# Side-chain replacements in a minibinder against a Bacillus SH3 domain-containing protein

Our target was an SH3 domain-containing protein from Bacillus.

Target sequence: MTISLGRVYIQGDNINVRKGPSKNYDVVRQVKKSDTFLVSQKQDGWIELEGNSEWVYDDSSYLQFLENTELDIATINGMGINVRKGPSRNYDVVKQLNKTDEIIKYDVYRVFNGWLNIGENQWIYYNPLYIIYV

Starting minibinder: MLTEEEREFFAGKVKELAEMDFKEKDKTLRSLSTEQKESFAIFLKQEEIQSTDKKSADLYDFLRIKLRQIIAEDEKNNQ

Co-folded model of the target and the binder:
């Protein structure tokens, strides 16, 4: 997952979402005021939502795109930290993380219900005893 | 460390900001003192990590990121 460029906050209604970064691509749905998304790519003034081949034109009259200049960082400081497919204990564990002699850091893209998103379908529970989150 | 009074003040500020458009949000955030901006950023990060509601989490995320950008601008201007 390459959702590292920033966040977009929709201000208008009936904003077209297209399959690609131009008006020549089909509209696949619309988004509305108060919708928000992580941004995975930017091309020719178009921004891709969530890495889903869903593109909107970057126009401040109907959205606010806030580029990340610095991401929050989770540093692994414990053993046996479960990485789950989603932000709860009901999601499958996909791997475990362990502290090593080399410092292990992850960019944090989203935070929800005490969970930190560190990659596509990869969430760790924030516990300050085992994770340094800055 | 945020006091209970500070938390109440910032919780009220979030309620006000939630009803504003983006231009008004920007103006309101910029009007805070340097100390208030830094404390509010701490408050927003704490609230976001505990949030169980998507609408609230998205609002905290927007405000926190926007505030971070404003603080960086202020630091550049003050050297």
């Amino acid at each position: 997952m390459t959702i590292s460029l920033g966040r977009v906050y929709i201000q208008g209604d009936n904003i077209n979402v297209r399959k690609g970064p131009s008006k020549n691509y089909d509209v696949v749905r619309q988004v509305k005021k108060s919708d928000t998304f992580l941004v995975s790519q930017k091309q020719d003034g178009w921004i891709e939502l969530e890495g889903n081949s869903e593109w909107v034109y970057d126009d401040s009259s109907y959205l606010q795109f806030l580029e990340n200049t610095e991401l929050d960082i989770a540093t692994i400081n414990g053993m046996g930290i479960n990485v789950r497919k989603g932000p709860s204990r009901n999601y499958d564990v996909v791997k475990q993380l362990n502290k090593t002699d080399e410092i292990i850091k992850y960019d944090v893209y989203r935070v929800f219900n005490g969970w930190l998103n560190i990659g596509e379908n990869q969430w760790i529970y924030y516990n300050p005893l085992y994770i340094i989150y800055v | 460390m945020l006091t209970e009074e500070e938390r109440e003040f910032f919780a009220g500020k979030v309620k006000e900001l939630a009803e504003m458009d983006f231009k008004e949000k920007d103006k309101t955030l910029r009007s805070l003192s340097t100390e208030q901006k830094e404390s509010f950023a701490i408050f927003l990060k704490q609230e976001e990590i505990q949030s169980t509601d998507k609408k609230s989490a998205d609002l905290y995320d927007f405000l926190r990121i926007k505030l971070r950008q404003i603080i960086a601008e202020d630091e550049k201007n003050n050297q």

Every structure and outcome here is a computed prediction, plausible but never checked by measurement.

## Lys45→Arg

As a variant of the starting design, Lys45→Arg was predicted to be a weaker binder. Lys45, in the binder's third helix, had formed a salt bridge with the target's Asp72 and rested against its Tyr133. Arginine kept the charge, yet the complex could not be modelled with confidence. Perhaps its broader tip fitted poorly. The starting design remained the current lead.

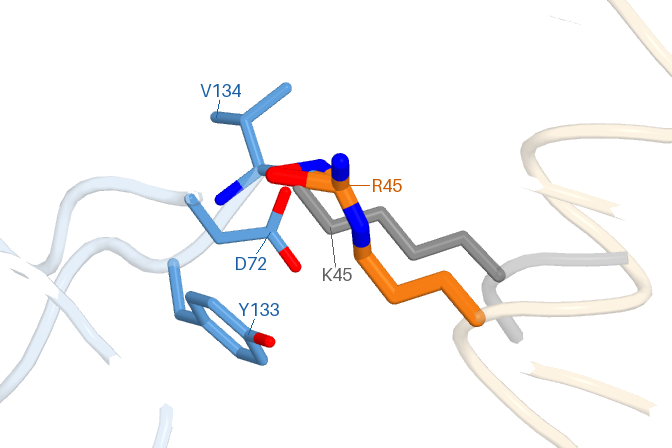
Lys45→Arg beside target Asp72, Tyr133 and Val134, with the old side chain gray, the new one orange and target residues blue. Only one of the repeated predictions is pictured each time, with dashes for its possible hydrogen bonds; the text goes by what most predictions agree on, which may be fewer bonds.

## Lys45→Leu/Lys66→Arg

With Lys45→Leu/Lys66→Arg, the modelled hold on the target was looser. Leucine still lay against target Tyr133 but had no charge to offer Asp72. In the binder's fourth helix, Arg66 touched target Leu66 just as lysine had. Elsewhere, binder Asp58 let go of target Thr36. The missing salt bridge may have mattered, but we could not separate the two replacements.

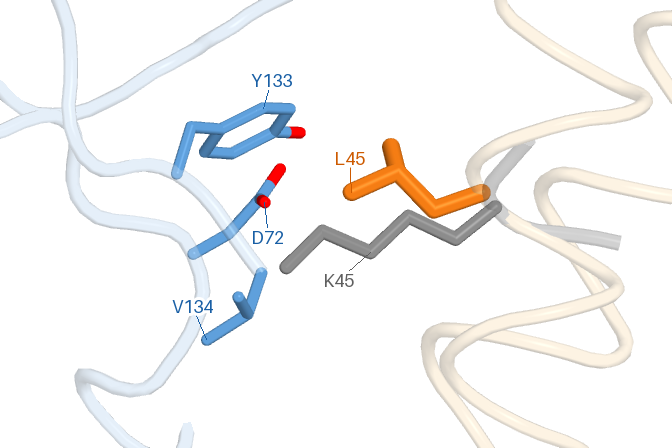
Lys45→Leu near target Asp72, Tyr133 and Val134.

## Lys45→Trp/Asp53→Ile

For Lys45→Trp/Asp53→Ile, we expected binding far weaker than the current lead's. No reliable arrangement of the two proteins emerged. Binder Asp53, in a loop, had only grazed target Phe112, whereas Lys45 had a charged partner. A bulky, neutral ring at 45 was therefore a plausible culprit, though an unproven one.

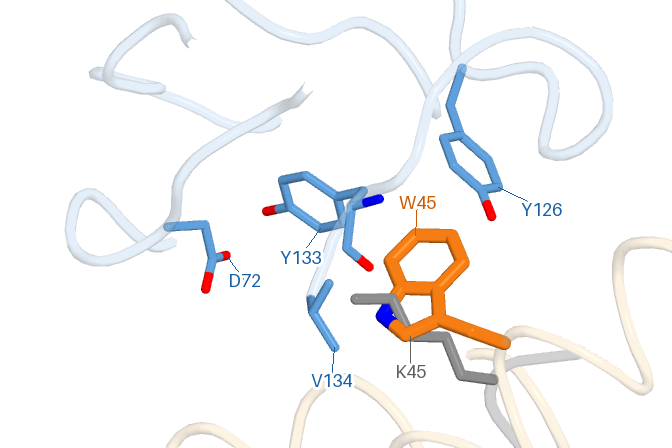
Lys45→Trp among target Asp72, Tyr126, Tyr133 and Val134.

## Phe22→Leu/Ile49→Phe

According to the prediction, Phe22→Leu/Ile49→Phe bound worse than the current lead. Phe22, in the binder's second helix, had leaned on target Tyr9, Gln11 and Gln64. Binder Ile49, in the third, had nestled among target Val111, Gly114, Leu116, Tyr126 and Tyr133, with a backbone hydrogen bond to Gly114. The variant's placement was uncertain, so we could only suspect that phenylalanine overfilled this largely hydrophobic site.

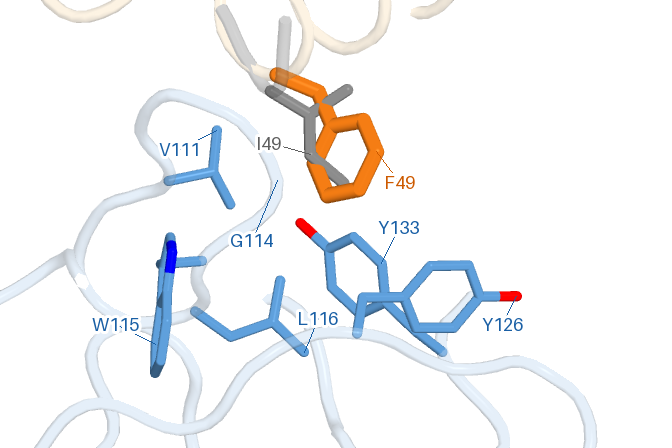
Ile49→Phe amid target Val111, Gly114, Trp115, Leu116, Tyr126 and Tyr133.

## Lys45→Asp/Ser51→Phe

Lys45→Asp/Ser51→Phe made a much weaker binder in the prediction, again without a trustworthy complex. Aspartate would have put a negative charge near target Asp72, inviting repulsion. Ser51, in a binder loop, had bonded backbone to backbone with target Asn113, and a large ring might have disturbed that too. We stayed with the starting design.

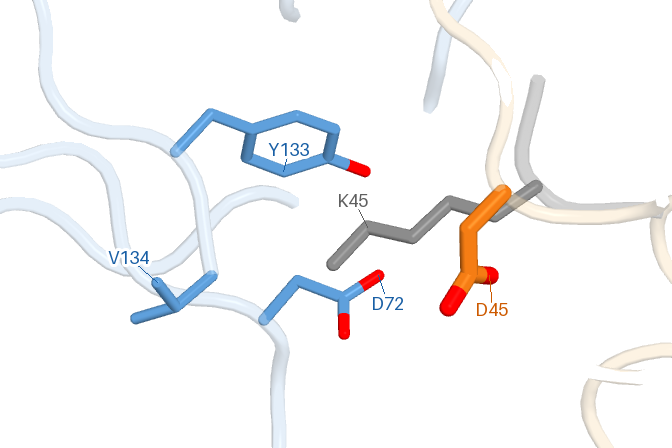
Lys45→Asp, laid onto the earlier design's pose, with target Asp72, Tyr133 and Val134.

## Ile65→Lys

Next came Ile65→Lys, and the computed grip was far tighter. Ile65, in the binder's fourth helix, had sat against target Arg7 and Leu66. Lysine kept the Leu66 contact and added a hydrogen bond to target Asn68, although it brought positive charge near Arg7. A long chain with a polar tip apparently suited this mixed surface.

The neighbors shifted as well. Binder Lys45 gained target Val134, binder Thr52 met target Phe112, and binder Arg64 was no longer close to target Arg7. Notice that Lys45 lost its salt bridge to Asp72, so that bridge was evidently dispensable here. This variant became the current lead.

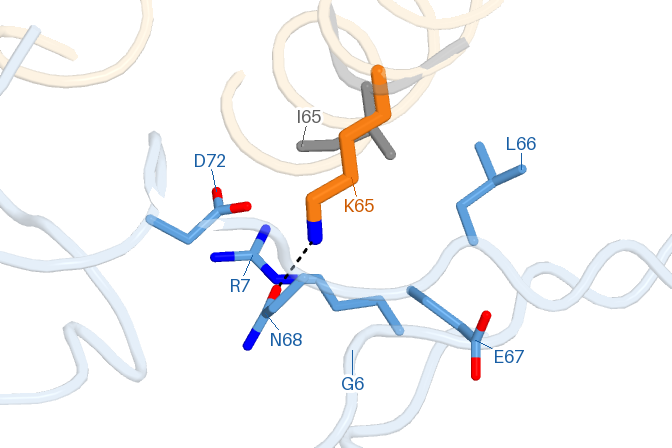
Ile65→Lys with target Gly6, Arg7, Leu66, Glu67, Asn68 and Asp72.

## Lys66→Arg

For Lys66→Arg alone, binding was expected to be weaker than the current lead's. The binder's lysine had lain against target Leu66, while arginine found no lasting partner. The charge was unchanged, so lost packing was the likelier cost in this setting.

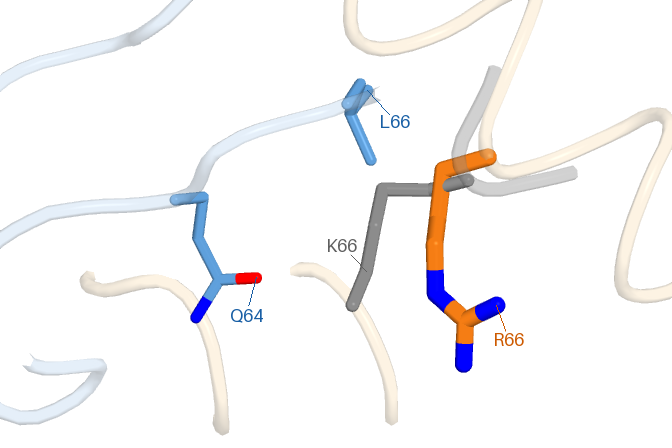
Lys66→Arg beside target Gln64 and Leu66.

## Lys65→His

The prediction had Lys65→His binding worse than the current lead. Histidine touched target Arg7 and hydrogen-bonded to it, but gave up lysine's contacts with target Leu66 and Asn68. Removing a like charge beside Arg7 sounded helpful, yet lysine's reach seemed to be worth more. We kept Lys65.

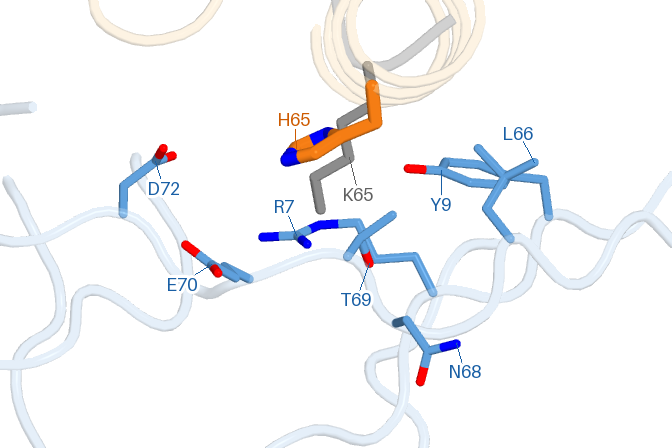
Lys65→His with target Arg7, Tyr9, Leu66, Asn68, Thr69, Glu70 and Asp72.

## Leu32→Phe/Glu48→Arg

Leu32→Phe/Glu48→Arg was predicted to be a stronger binder than the current lead. Position 32, in a binder loop, made no persistent target contact with either side chain. In the third helix, Arg48 preserved glutamate's packing on target Val111 and added a hydrogen bond to target Tyr133, despite approaching the positive Arg7. Binder Lys54 also picked up target Arg110, while binder Ile49 stopped packing against target Gly114. The contacts pointed toward Arg48, but neither replacement was tested alone. Both went into the current lead.

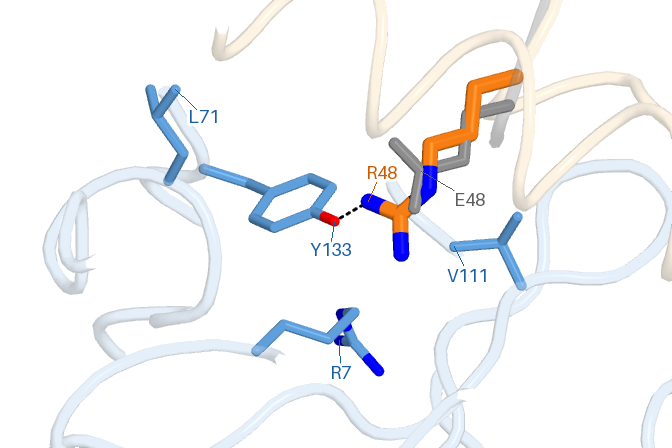
Glu48→Arg with target Arg7, Leu71, Val111 and Tyr133.

## Asp58→Met/Asp61→Thr

With Asp58→Met/Asp61→Thr, the predicted hold became far looser, and the binder had no dependable placement. Both aspartates belonged to its fourth helix. Asp58 had hydrogen-bonded to target Thr36, while Asp61 had a salt bridge to target Arg7 and a hydrogen bond to target Tyr9. Removing both carboxylates probably dismantled a polar anchor, though we could not divide the blame.

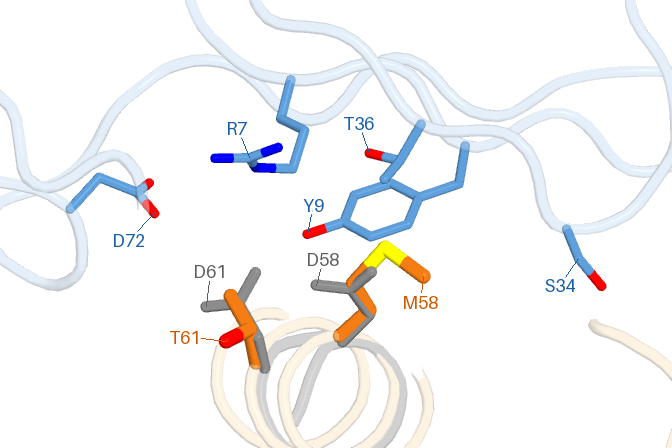
Asp58→Met/Asp61→Thr with target Arg7, Tyr9, Ser34, Thr36 and Asp72.

## Ser51→Leu/Lys54→Asp

We expected Ser51→Leu/Lys54→Asp to bind more weakly than the current lead. Leucine preserved the binder loop's backbone bond to target Asn113. Early in the fourth helix, Lys54 had rested on target Arg110, which the shorter aspartate hardly reached, so the opposite charges produced no salt bridge. Binder Lys65 also lost touch with target Leu71. Reduced packing may have contributed.

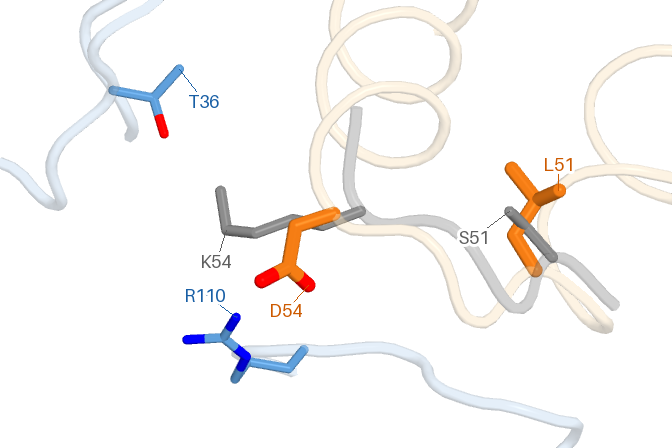
Ser51→Leu/Lys54→Asp with target Thr36 and Arg110.

## Lys66→Arg/Arg68→His

According to the prediction, Lys66→Arg/Arg68→His bound better than the current lead. This time the binder's Arg66 held on to target Leu66. Farther along the fourth helix, His68 retained the contact with target Leu71 but surrendered arginine's salt bridge to target Glu70. Binder Lys65 gained packing on target Asn68, and binder Lys54 left target Arg110.

These contacts did not readily explain the gain. Arg66 alone had been unfavorable in an earlier lead, so either histidine or the changed surroundings could have made the difference. We carried both replacements forward.

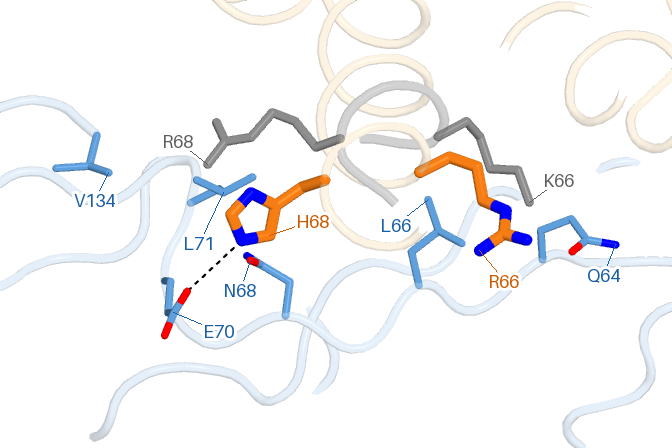
Lys66→Arg/Arg68→His with target Gln64, Leu66, Asn68, Glu70, Leu71 and Val134.

## Arg48→Lys

As a variant of the current lead, Arg48→Lys was a weaker binder in the model. By now, binder Arg48 formed a salt bridge with target Asp72 and lay against target Val111. Lysine did both and added a hydrogen bond to target Tyr133, while binder Lys65 shifted its packing from target Asn68 to Asp72. Nothing here clearly accounted for the loss, but positive charge alone seemed insufficient. Arg48 stayed.

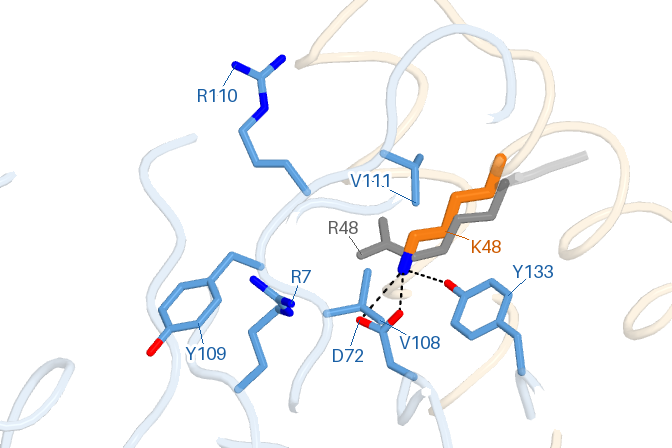
Arg48→Lys with target Arg7, Asp72, Val108, Tyr109, Arg110, Val111 and Tyr133.

## Gln50→Ser

Gln50→Ser left the computed hold neither appreciably tighter nor looser. At this position in the binder's third helix, both side chains merely brushed target Asn113 and Gly114, so there was presumably little to lose. The current lead kept glutamine.

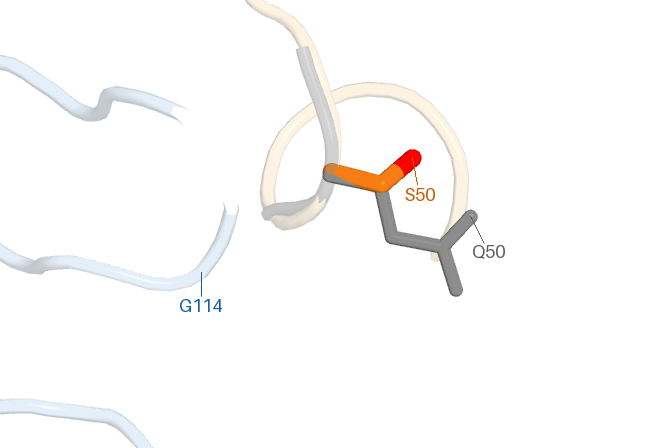
Gln50→Ser beside target Gly114.

## Phe22→Val/Gln50→Ile

For Phe22→Val/Gln50→Ile, we expected binding on par with the current lead's. Valine kept the binder's contact with target Gln64 but lost Gln11, and isoleucine remained at the fringe. Binder Lys65 traded packing on target Asn68 for Thr69, and binder Arg66 slipped off target Leu66. The ring at 22 thus seemed optional, which strengthened our earlier suspicion of Ile49→Phe. Neither replacement was adopted.

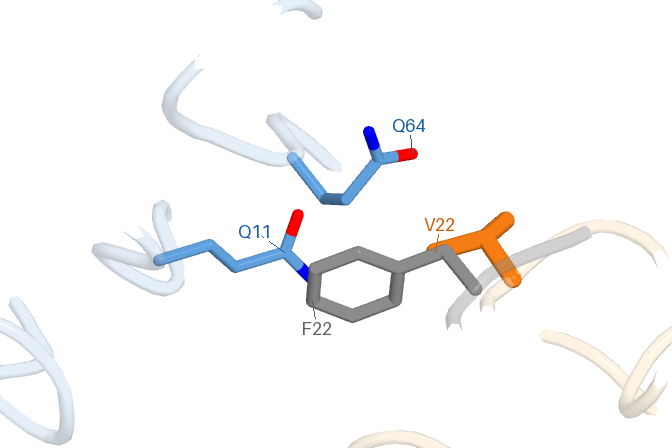
Phe22→Val beside target Gln11 and Gln64.

## Asp58→Glu

The Asp58→Glu variant was predicted to bind about as well as the current lead. Binder Asp58 now only packed against target Thr36. The longer glutamate added a hydrogen bond there, but binder Lys54 came near the like-charged target Arg110. The effects may have cancelled, or both been small. We kept aspartate.

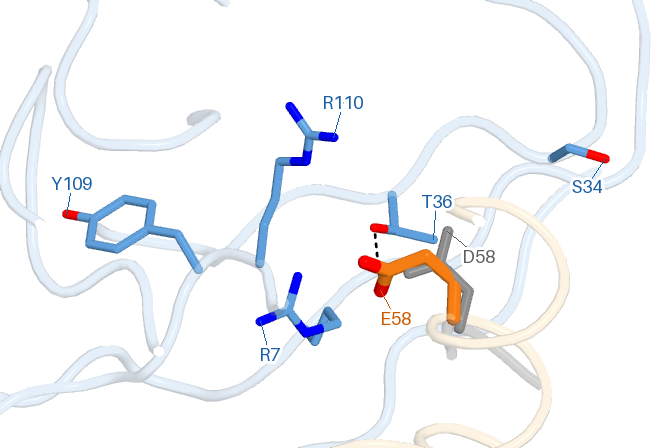
Asp58→Glu with target Arg7, Ser34, Thr36, Tyr109 and Arg110.

## The resulting design

The best design overall carried Leu32→Phe/Glu48→Arg/Ile65→Lys/Lys66→Arg/Arg68→His. It was predicted to bind far better than the start, with a confidently modelled interface.

Final sequence: MLTEEEREFFAGKVKELAEMDFKEKDKTLRSFSTEQKESFAIFLKQERIQSTDKKSADLYDFLRKRLHQIIAEDEKNNQ

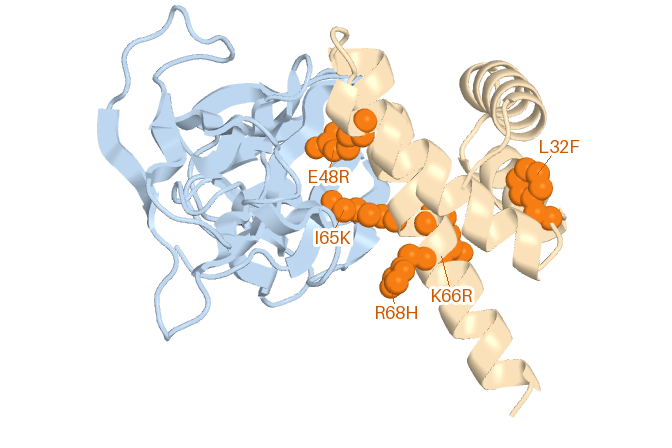
The whole final complex, with the target pale blue, the binder pale orange and side chains that differ from the start as orange spheres.

## What this target wanted from a binder

In the binder's third helix, the predictions favored Lys45 against target Tyr133 and Val134, Arg48 reaching target Asp72 and Val111, and the branched, hydrophobic Ile49 against target Tyr126 and Tyr133. Backbone bonds from binder positions 49 and 51 secured target Gly114 and Asn113.

In the fourth helix, they favored lysine at 65, the clearest single gain, its long chain lying along target Asn68 and Leu71 and its charge meeting Asp72. They also favored keeping a carboxylate at 61 for target Arg7 and Tyr9, and either acidic residue at 58 for target Thr36. Binder Phe62 covered target Tyr9, Gln64 and Leu66, though it was never varied. Arg66 and His68 were supported only together, and binder positions 22 and 50 looked forgiving.

The predictions argued against replacing Lys45, removing both acids at 58 and 61, or using histidine at 65, and less certainly against a large ring at 49. Even exchanging lysine and arginine could cost predicted affinity, suggesting that this target cared about reach and shape as well as charge.